# Side-chain swaps in a nanobody against an OmpA-like protein

The target was a bacterial outer membrane protein, the OmpA-like peptidoglycan-associated protein.

Target sequence: MEAAQARTTQPLTRIEVNGHTDTSGPARYNQGLSERRAAAVAAELVRLGVPRHEIVTRGLGQTQPMVPTPDNTREPQNRRVEIVLR

Starting nanobody, numbered sequentially along the chain: QVQLQESGGGLVQAGDSLRLSCAASGRSFSKYLMGWFRQAPGKEREFVAASLRGTAYADSVKGRFTISRNNAKNTVYLQMNSLKPEDTAVYYCVALLPWNEDSPDPDEPITYWGQGTQVTVSS

Structure prediction before any mutation:
């Protein structure tokens, strides 16, 4: 007795939503903030009609700055949400 | 403030092509996800295509529709080939700003919509 289990769960269309912060404030707080930023954009995409399974979110906190800065530095260019379309 | 104006809709026969345009004004849209969504009568709005640093398409249109953008003209296009009656809908141009430098709360994306353009595909 054998069940066929081959399924594809990978959609052909994928939208990645990556949240980022600058280095002002604690890293743990910034991780949470970056996750909330990504989630807000993903929720808007779903509300517009994008299927939820085509969206992947990540919060990257302060770890991938667009502009390198010292710690505890406000930098508007690092406070962003990045959308990658595949 | 971004204002969007679609054009290029119309009545065509199955198998025909159409090119939709969406002109954006107010500011450069290089930071915006530009997209096309459509809604047929009695159906929920569905995603069609998006463009930013790449492109994404709904499965139902992949291989037939192509989104492109001309940043110098602040215009996004949807080339629709091999049209089917199932493609009949109002097509909306959408601009999504995932991060707003002008907002006191950058966690809130901002979305702008066009008025829509009708595409009707007869068999």
């Amino acid at each position: 007795m054998e069940a066929a289990q081959a399924r594809t769960t990978q959609p052909l269309t994928r939208i990645e939503v990556n949240g980022h912060t600058d280095t002002s404030g604690p890293a743990r707080y910034n991780q949470g903030l970056s996750e909330r930023r990504a989630a807000a954009v993903a929720a808007e995409l779903v509300r517009l009609g994008v299927p939820r399974h085509e969206i992947v979110t990540r919060g990257l906190g302060q770890t991938q700055p667009m502009v390198p800065t010292p710690d505890n530095t406000r930098e508007p260019q690092n406070r962003r949400v990045e959308i990658v379309l595949r | 403030q971004v204002q969007l104006q679609e054009s290029g809709g119309g009545l065509v026969q199955a198998g025909d092509s159409l090119r939709l345009s969406c002109a954006a004004s107010g500011r450069s849209f290089s930071k915006y996800l530009m997209g096309w969504f459509r809604q047929a009568p009695g159906k929920e709005r569905e995603f069609v295509a998006a463009s930013l640093r790449g492109t994404a398409y709904a499965d139902s249109v992949k291989g037939r529709f192509t989104i492109s953008r001309n940043n110098a003209k602040n215009t996004v296009y949807l080339q629709m080939n091999s049209l089917k009656p199932e493609d009949t809908a109002v097509y909306y141009c959408v601009a999504l700003l995932p991060w707003n430098e002008d907002s006191p709360d950058p966690d809130e994306p901002i979305t702008y919509w066009g008025q829509g353009t009708q595409v009707t595909v007869s068999s």

All structures and binding changes here were predicted by computation, and none was observed experimentally.

## Step 1: Positions 54 and 98

With methionine in place of Gly54 and lysine in place of Pro98, the nanobody scored far below the starting design. Pro98, in CDR3, had rested against target Val41, Val81 and Ile83, while Gly54 only grazed target Leu85. The variant could not be placed reliably. A charge on that hydrophobic patch was a plausible cause, though the methionine may have contributed.

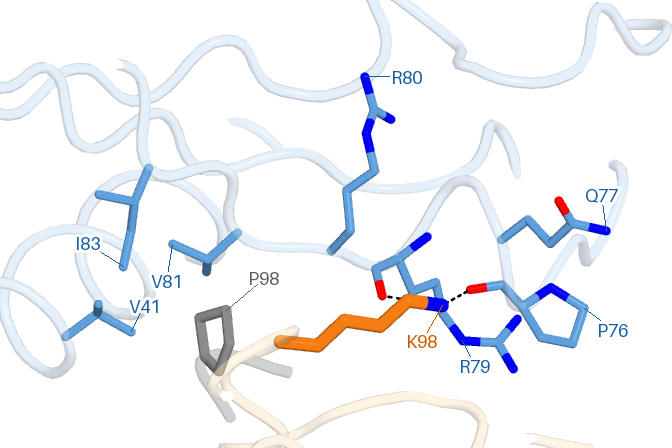
Lysine (orange) in place of Pro98 (gray), with target residues (blue) including Val41, Val81 and Ile83. The close-ups each come from a single predicted structure, whose polar contacts are dashed; the description keeps to bonds found in a majority of the models.

## Step 2: Positions 57 and 109

Glutamine in place of Tyr57 and serine in place of Pro109 were predicted to be severely damaging together. Position 57 lost its backbone hydrogen bond to target Thr13. Pro109 had covered Ala40, Val41 and Glu44 on a target helix, whereas the small, polar serine only brushed Glu44.

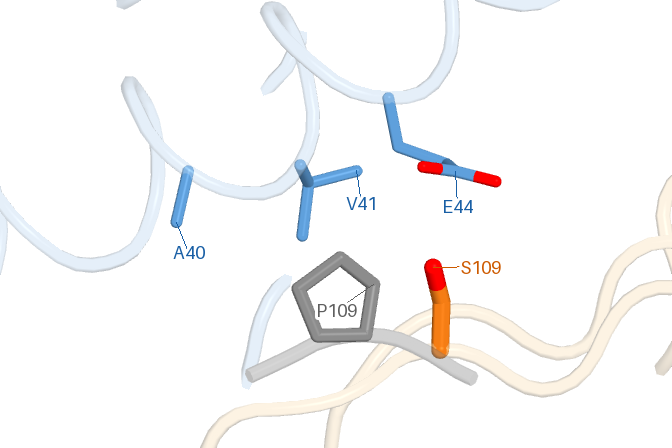
Serine in place of Pro109, with target Ala40, Val41 and Glu44.

## Step 3: Positions 94 and 107

Computed binding went down with leucine in place of Val94 and serine in place of Asp107. Leucine made fuller contact with target Leu48, but the uncharged serine gave up a salt bridge to target Arg37. The backbone hydrogen bond from framework Phe47 to target Gly49 also disappeared. The lost polar contacts may have outweighed the added packing.

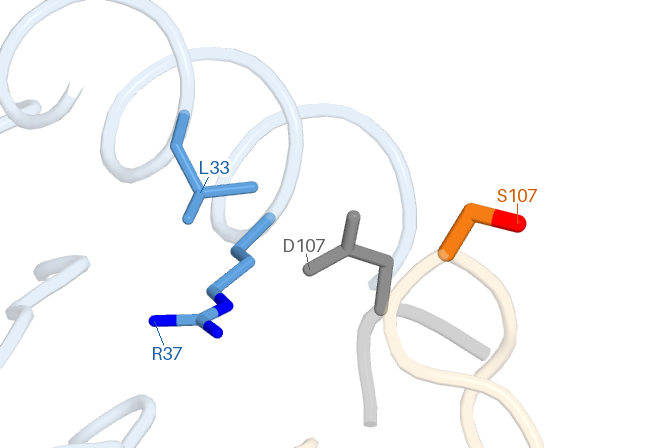
Serine in place of Asp107, with target Leu33 and Arg37.

## Step 4: Positions 52 and 107

A variant with asparagine in place of Leu52 and leucine in place of Asp107 scored above the starting design. In CDR2, Leu52 had simply leaned on target Ile83. Asparagine hydrogen-bonded to that residue's backbone and lay against target Leu85, a plausible fit for an amide beside a strand. Leu107 traded the salt bridge for packing along target Arg36 and Arg37. Both swaps were carried forward in the best design so far.

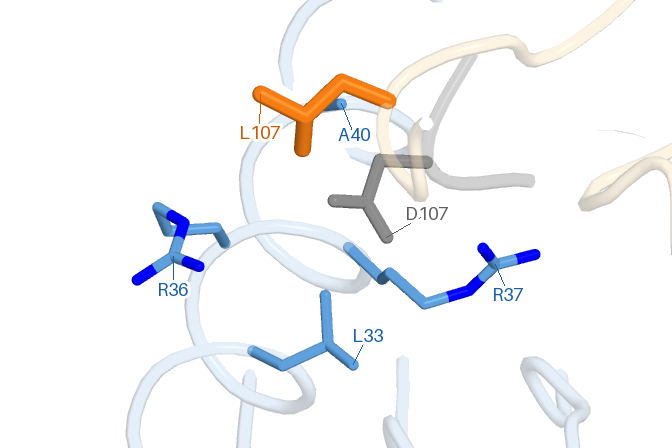
Leucine in place of Asp107, with target Leu33, Arg36, Arg37 and Ala40.

## Step 5: Positions 52 and 57

The pairing of arginine in place of Asn52 with isoleucine in place of Tyr57 was computed to be unfavorable. The long, charged arginine only skimmed target Ile83 and Leu85, and both positions lost their hydrogen bonds. A new backbone bond between binder Arg53 and target Leu85 apparently did not compensate.

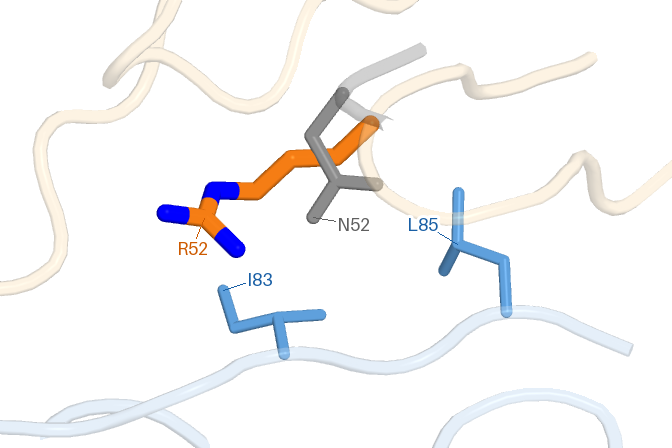
Arginine in place of Asn52, with target Ile83 and Leu85.

## Step 6: Positions 52 and 107

Methionine in place of Asn52, alongside tryptophan in place of Leu107, was predicted to be deleterious. Methionine stayed against target Ile83 but lost the hydrogen bond and the Leu85 contact. Tryptophan kept target Arg37 but not Arg36. Despite gains elsewhere, both larger side chains engaged less of the target.

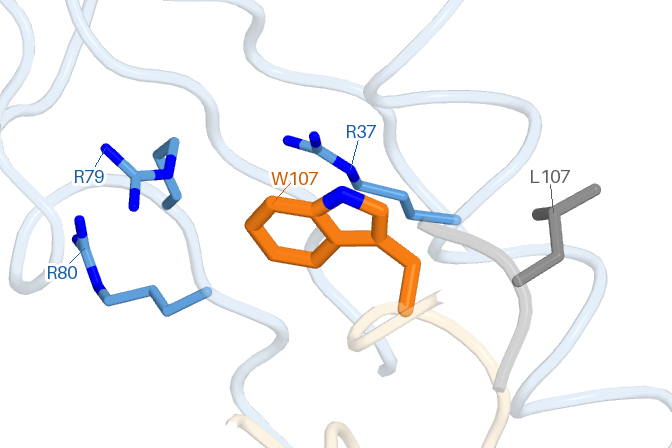
Tryptophan in place of Leu107, with target Arg37, Arg79 and Arg80 and the old binder overlaid on the new pose.

## Step 7: Positions 33 and 105

With arginine in place of Leu33 and serine in place of Asp105, computed binding fell steeply. The binder's Leu33, in CDR1, had sat against target Ile83 and Leu85, whereas Asp105 had been at the fringe of target Arg37. No dependable pose emerged. A charge facing hydrophobic side chains was the likelier culprit, but it was not tested alone.

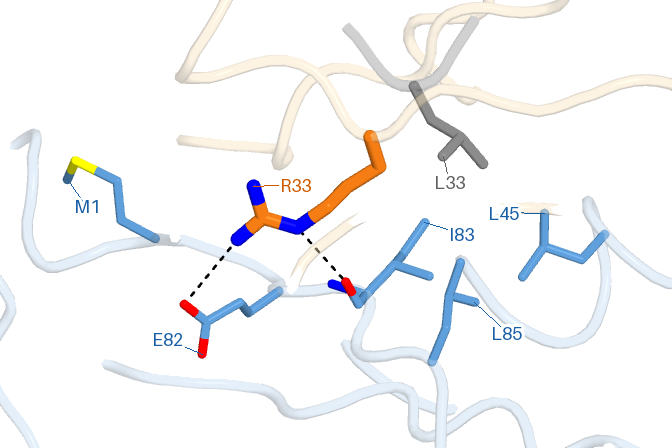
Arginine in place of binder Leu33, with target residues including Leu45, Ile83 and Leu85.

## Step 8: Positions 51 and 94

The design carrying tyrosine in place of Ser51 and leucine in place of Val94 scored far below the best design so far. Local contacts explained little: position 51 still grazed target Leu85, and position 94 still met target Leu48. Elsewhere, binder Leu33, Phe47 and Trp99 each lost a contact while Arg53 gained some, suggesting that the added bulk shifted the fit.

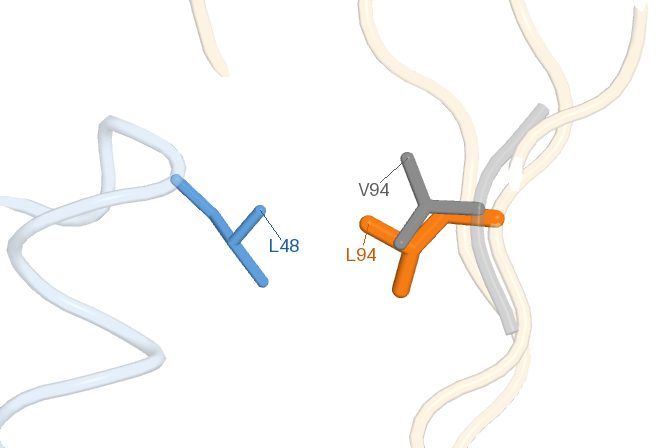
Leucine in place of Val94, with target Leu48.

## Step 9: Positions 52 and 111

Isoleucine in place of Asn52 and lysine in place of Thr111 were computed to be highly unfavorable. Isoleucine's side chain could not reproduce the hydrogen bond to target Ile83. Thr111 had bonded to target Glu44 while touching Leu48. Lysine might in principle have paired with that glutamate, but the complex was too uncertain to assign contacts.

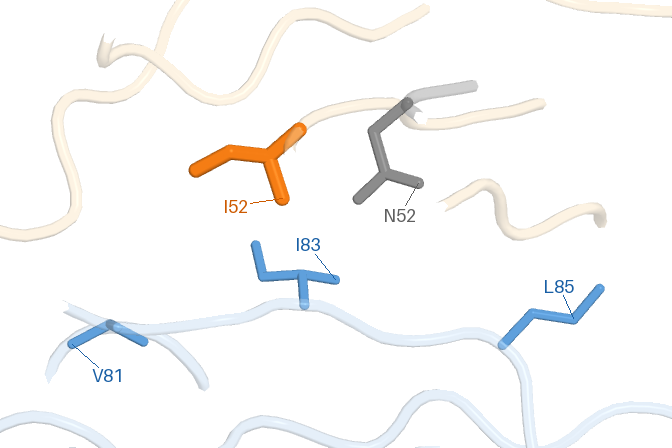
Isoleucine in place of Asn52, with target Val81, Ile83 and Leu85.

## Step 10: Positions 53 and 55

Glutamate in place of Arg53, with methionine in place of Thr55, was predicted to be neutral. Neither residue at 53 held a lasting contact, and both at 55 only brushed target Leu85 and Arg86. Their peripheral location probably explained why even a charge reversal mattered little. Neither swap was kept.

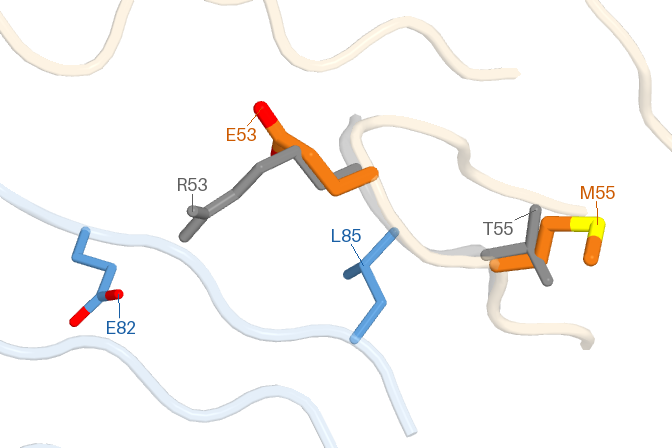
Methionine in place of Thr55 and glutamate in place of Arg53, with target Glu82 and Leu85.

## Step 11: Positions 33 and 59

Computed binding went down with aspartate in place of Leu33 and glycine in place of Asp59. The short, charged Asp33 left target Leu85 and scarcely reached Ile83, while position 59 lost only faint contacts with target Leu12 and Thr13. Together with step 7, this suggested that the patch disfavored either charge.

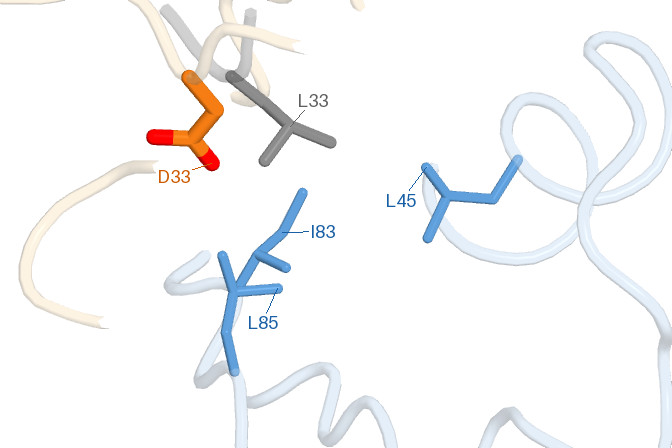
Aspartate in place of binder Leu33, with target Leu45, Ile83 and Leu85.

## Step 12: Positions 53 and 109

Aspartate in place of Arg53 and aspartate in place of Pro109 were predicted to be damaging. Position 53 remained disengaged, but position 109 lost target Ala40, Val41 and Glu44, possibly through repulsion from that glutamate. Since an acid at 53 had been tolerated in step 10, the proline's loss was the more likely cause.

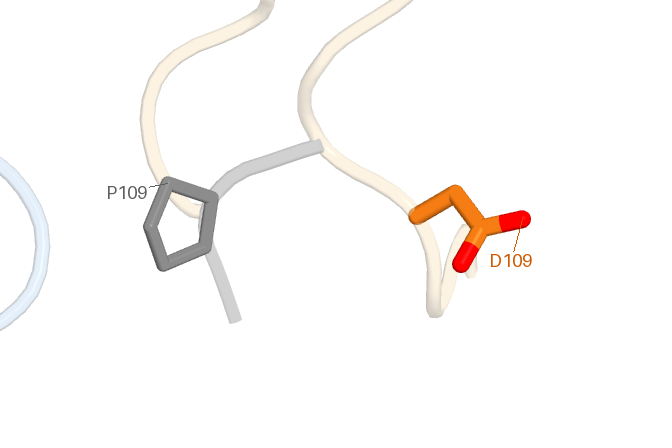
Aspartate in place of Pro109, with the old binder overlaid on the new pose and no target residue near enough to show.

## Step 13: Positions 52 and 57

With arginine in place of Asn52 and valine in place of Tyr57, the nanobody scored below the best design so far. Arginine made only glancing contact with target Glu82, Ile83 and Leu85, and valine hardly reached target Thr13. As in step 5, both hydrogen bonds vanished, so the two losses could not be separated.

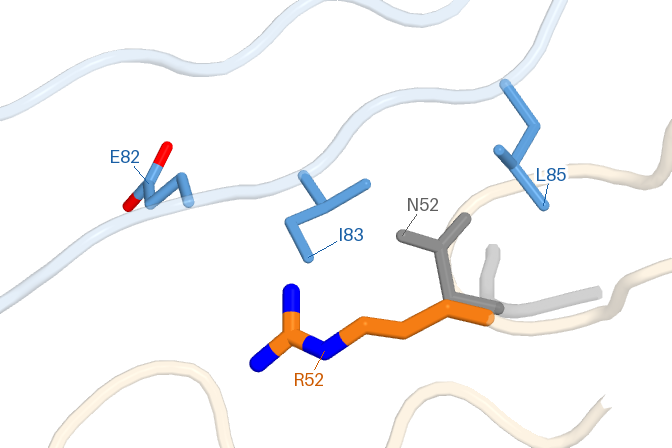
Arginine in place of Asn52, with target Glu82, Ile83 and Leu85.

## Step 14: Positions 56 and 99

Tyrosine in place of Ala56 and proline in place of Trp99 were predicted to be beneficial. Alanine had reached only target Leu85. Tyrosine also spread over target Thr13, Arg14, Ile15 and Glu54 and hydrogen-bonded to Glu54, suiting a surface of mixed polarity. Proline kept target Val81, exchanged Arg80 for Val41 and added a backbone hydrogen bond with Val81. Either swap could have helped, and both joined the best design so far.

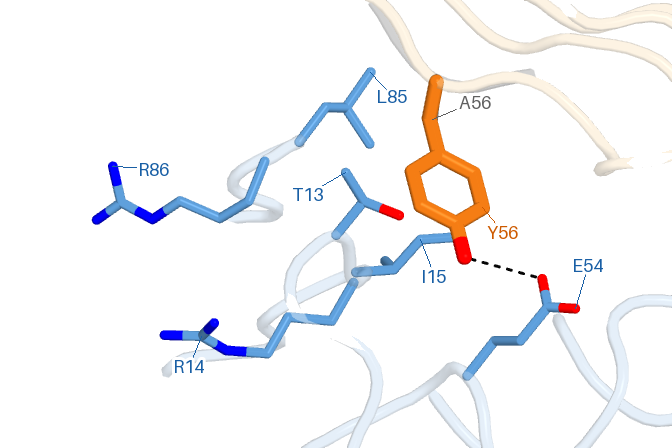
Tyrosine in place of Ala56, with target Thr13, Arg14, Ile15, Glu54, Leu85 and Arg86.

## Step 15: Positions 52 and 99

Computed binding dropped sharply with leucine in place of Asn52 and phenylalanine in place of Pro99. Leucine retained only its packing against target Ile83. Phenylalanine touched target Arg37, Arg79, Arg80 and Val81 but lost Val41 and the backbone bond, and binder Pro106 lost its bond to Arg37. Broader contact apparently could not replace these hydrogen bonds.

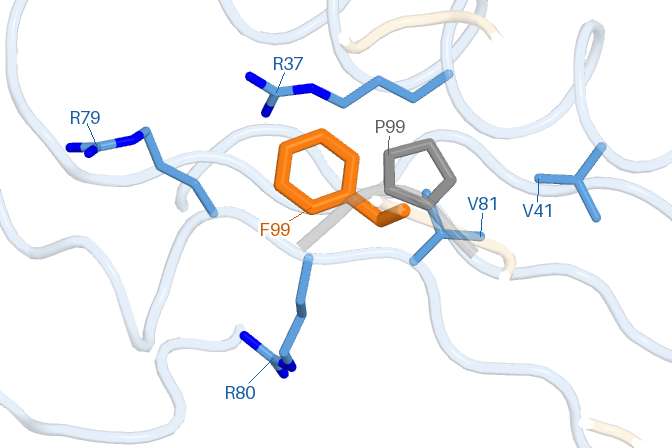
Phenylalanine in place of Pro99, with target Arg37, Val41, Arg79, Arg80 and Val81.

## Step 16: Positions 57 and 107

Leucine in place of Tyr57, together with aspartate in place of Leu107, was predicted to be advantageous. Tyr57 had by then lost its hold on the target, and leucine gained none. Aspartate gave up packing against target Leu33, Arg36 and Arg37 to restore the Arg37 salt bridge, although binder Phe47 lost its bond to target Gly49. The charge pair was the likelier benefit, hinting that Asn52 had driven the gain in step 4. Both swaps were kept in the best design so far.

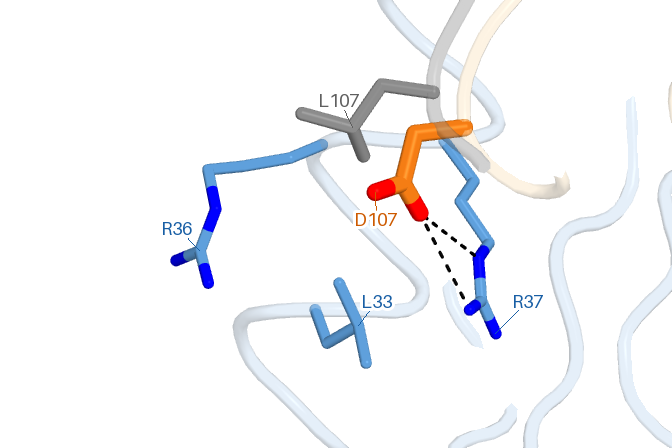
Aspartate in place of Leu107, with target Leu33, Arg36 and Arg37.

## Step 17: Positions 101 and 109

Alanine in place of Glu101 and tyrosine in place of Pro109 were computed to be unfavorable. Alanine still met target Pro76 and Gln77, and tyrosine kept proline's partners while adding a hydrogen bond to target Glu44, so local contacts did not explain the decline. In the framework, Phe37 and Arg45 lost contacts around target Leu48 to Val50 as Phe47 gained some, suggesting a shifted binder.

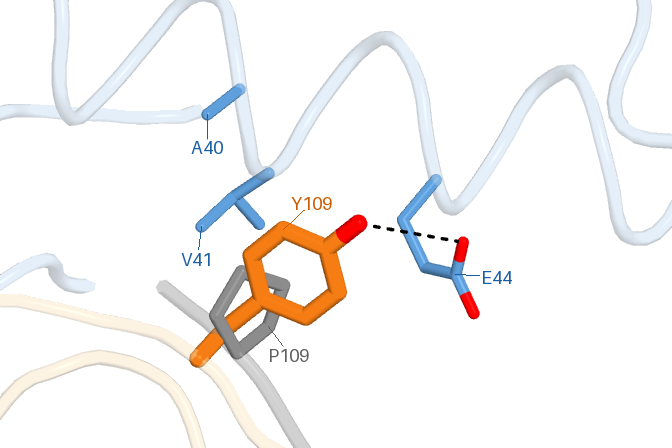
Tyrosine in place of Pro109, with target Ala40, Val41 and Glu44.

## Step 18: Positions 33 and 108

A design with phenylalanine in place of Leu33 and valine in place of Glu108 scored below the best design so far. The ring kept target Ile83 but exchanged Leu85 for Leu45. Position 108 lost its slight contact with target Ala40, and neighboring Pro109 also left Ala40. Shape may have mattered at 33 as well as hydrophobicity.

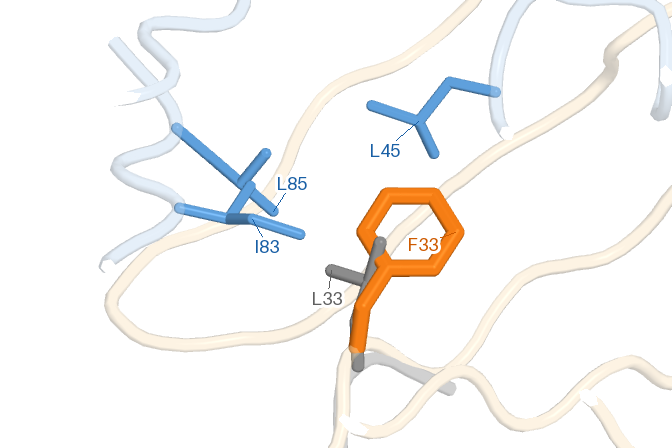
Phenylalanine in place of binder Leu33, with target Leu45, Ile83 and Leu85.

## Step 19: Positions 107 and 108

Tryptophan in place of Asp107 and proline in place of Glu108 were predicted to be deleterious. Tryptophan abandoned the salt bridge to lie against target Ala40, and position 108 moved from grazing Ala40 to grazing Glu44. Binder Asp105 took over the pairing with target Arg37, but Pro106 lost its backbone bond there, so the rearranged loop seemingly compensated only in part.

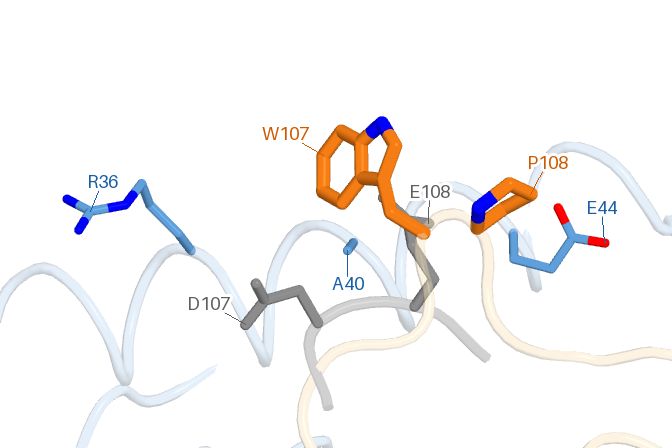
Tryptophan in place of Asp107 and proline in place of Glu108, with target Arg36, Ala40 and Glu44 and the old binder overlaid on the new pose.

## What the target wants from a binder

The best design overall came from step 16 and scored far above the start, with a confidently modelled interface. It carried Asn52, Tyr56, Leu57 and Pro99, with position 107 back at aspartate.

Final sequence: QVQLQESGGGLVQAGDSLRLSCAASGRSFSKYLMGWFRQAPGKEREFVAASNRGTYLADSVKGRFTISRNNAKNTVYLQMNSLKPEDTAVYYCVALLPPNEDSPDPDEPITYWGQGTQVTVSS

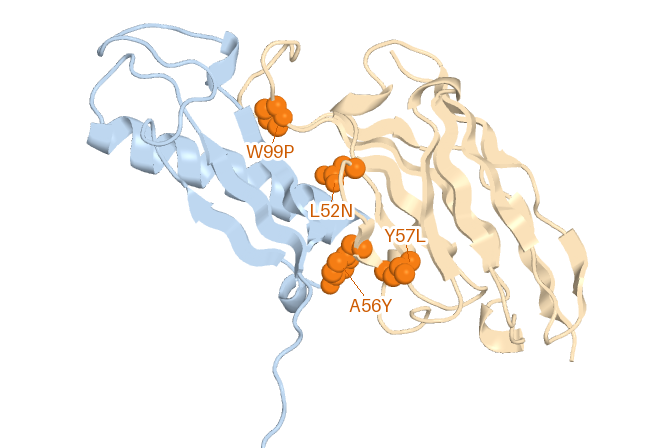
The final complex, with the target pale blue, the binder pale orange and side chains differing from the start as orange spheres.

Because swaps came in pairs, single-position preferences remain inferences. Along the target's strands, the predictions favored nonpolar Leu33 and Pro98 over Val81, Ile83 and Leu85, with Pro99 bonded to the Val81 backbone. They also favored a short amide, Asn52, at the Ile83 backbone and a large ring, Tyr56, reaching target Glu54.

Along the target's helix, they favored an acid at binder position 107 facing Arg37, a compact proline at 109 against Ala40, Val41 and Glu44, and Thr111 bonded to Glu44. Binder Val94, Leu96, Phe37, Arg45, Phe47 and Trp113 covered the stretch from target Glu44 to Val50. Binder positions 53 and 55 appeared permissive.

The predictions argued against charges at binder positions 33, 98 and 109, extra bulk at 51 or 94, tryptophan at 107, and giving up Asn52 or Pro109.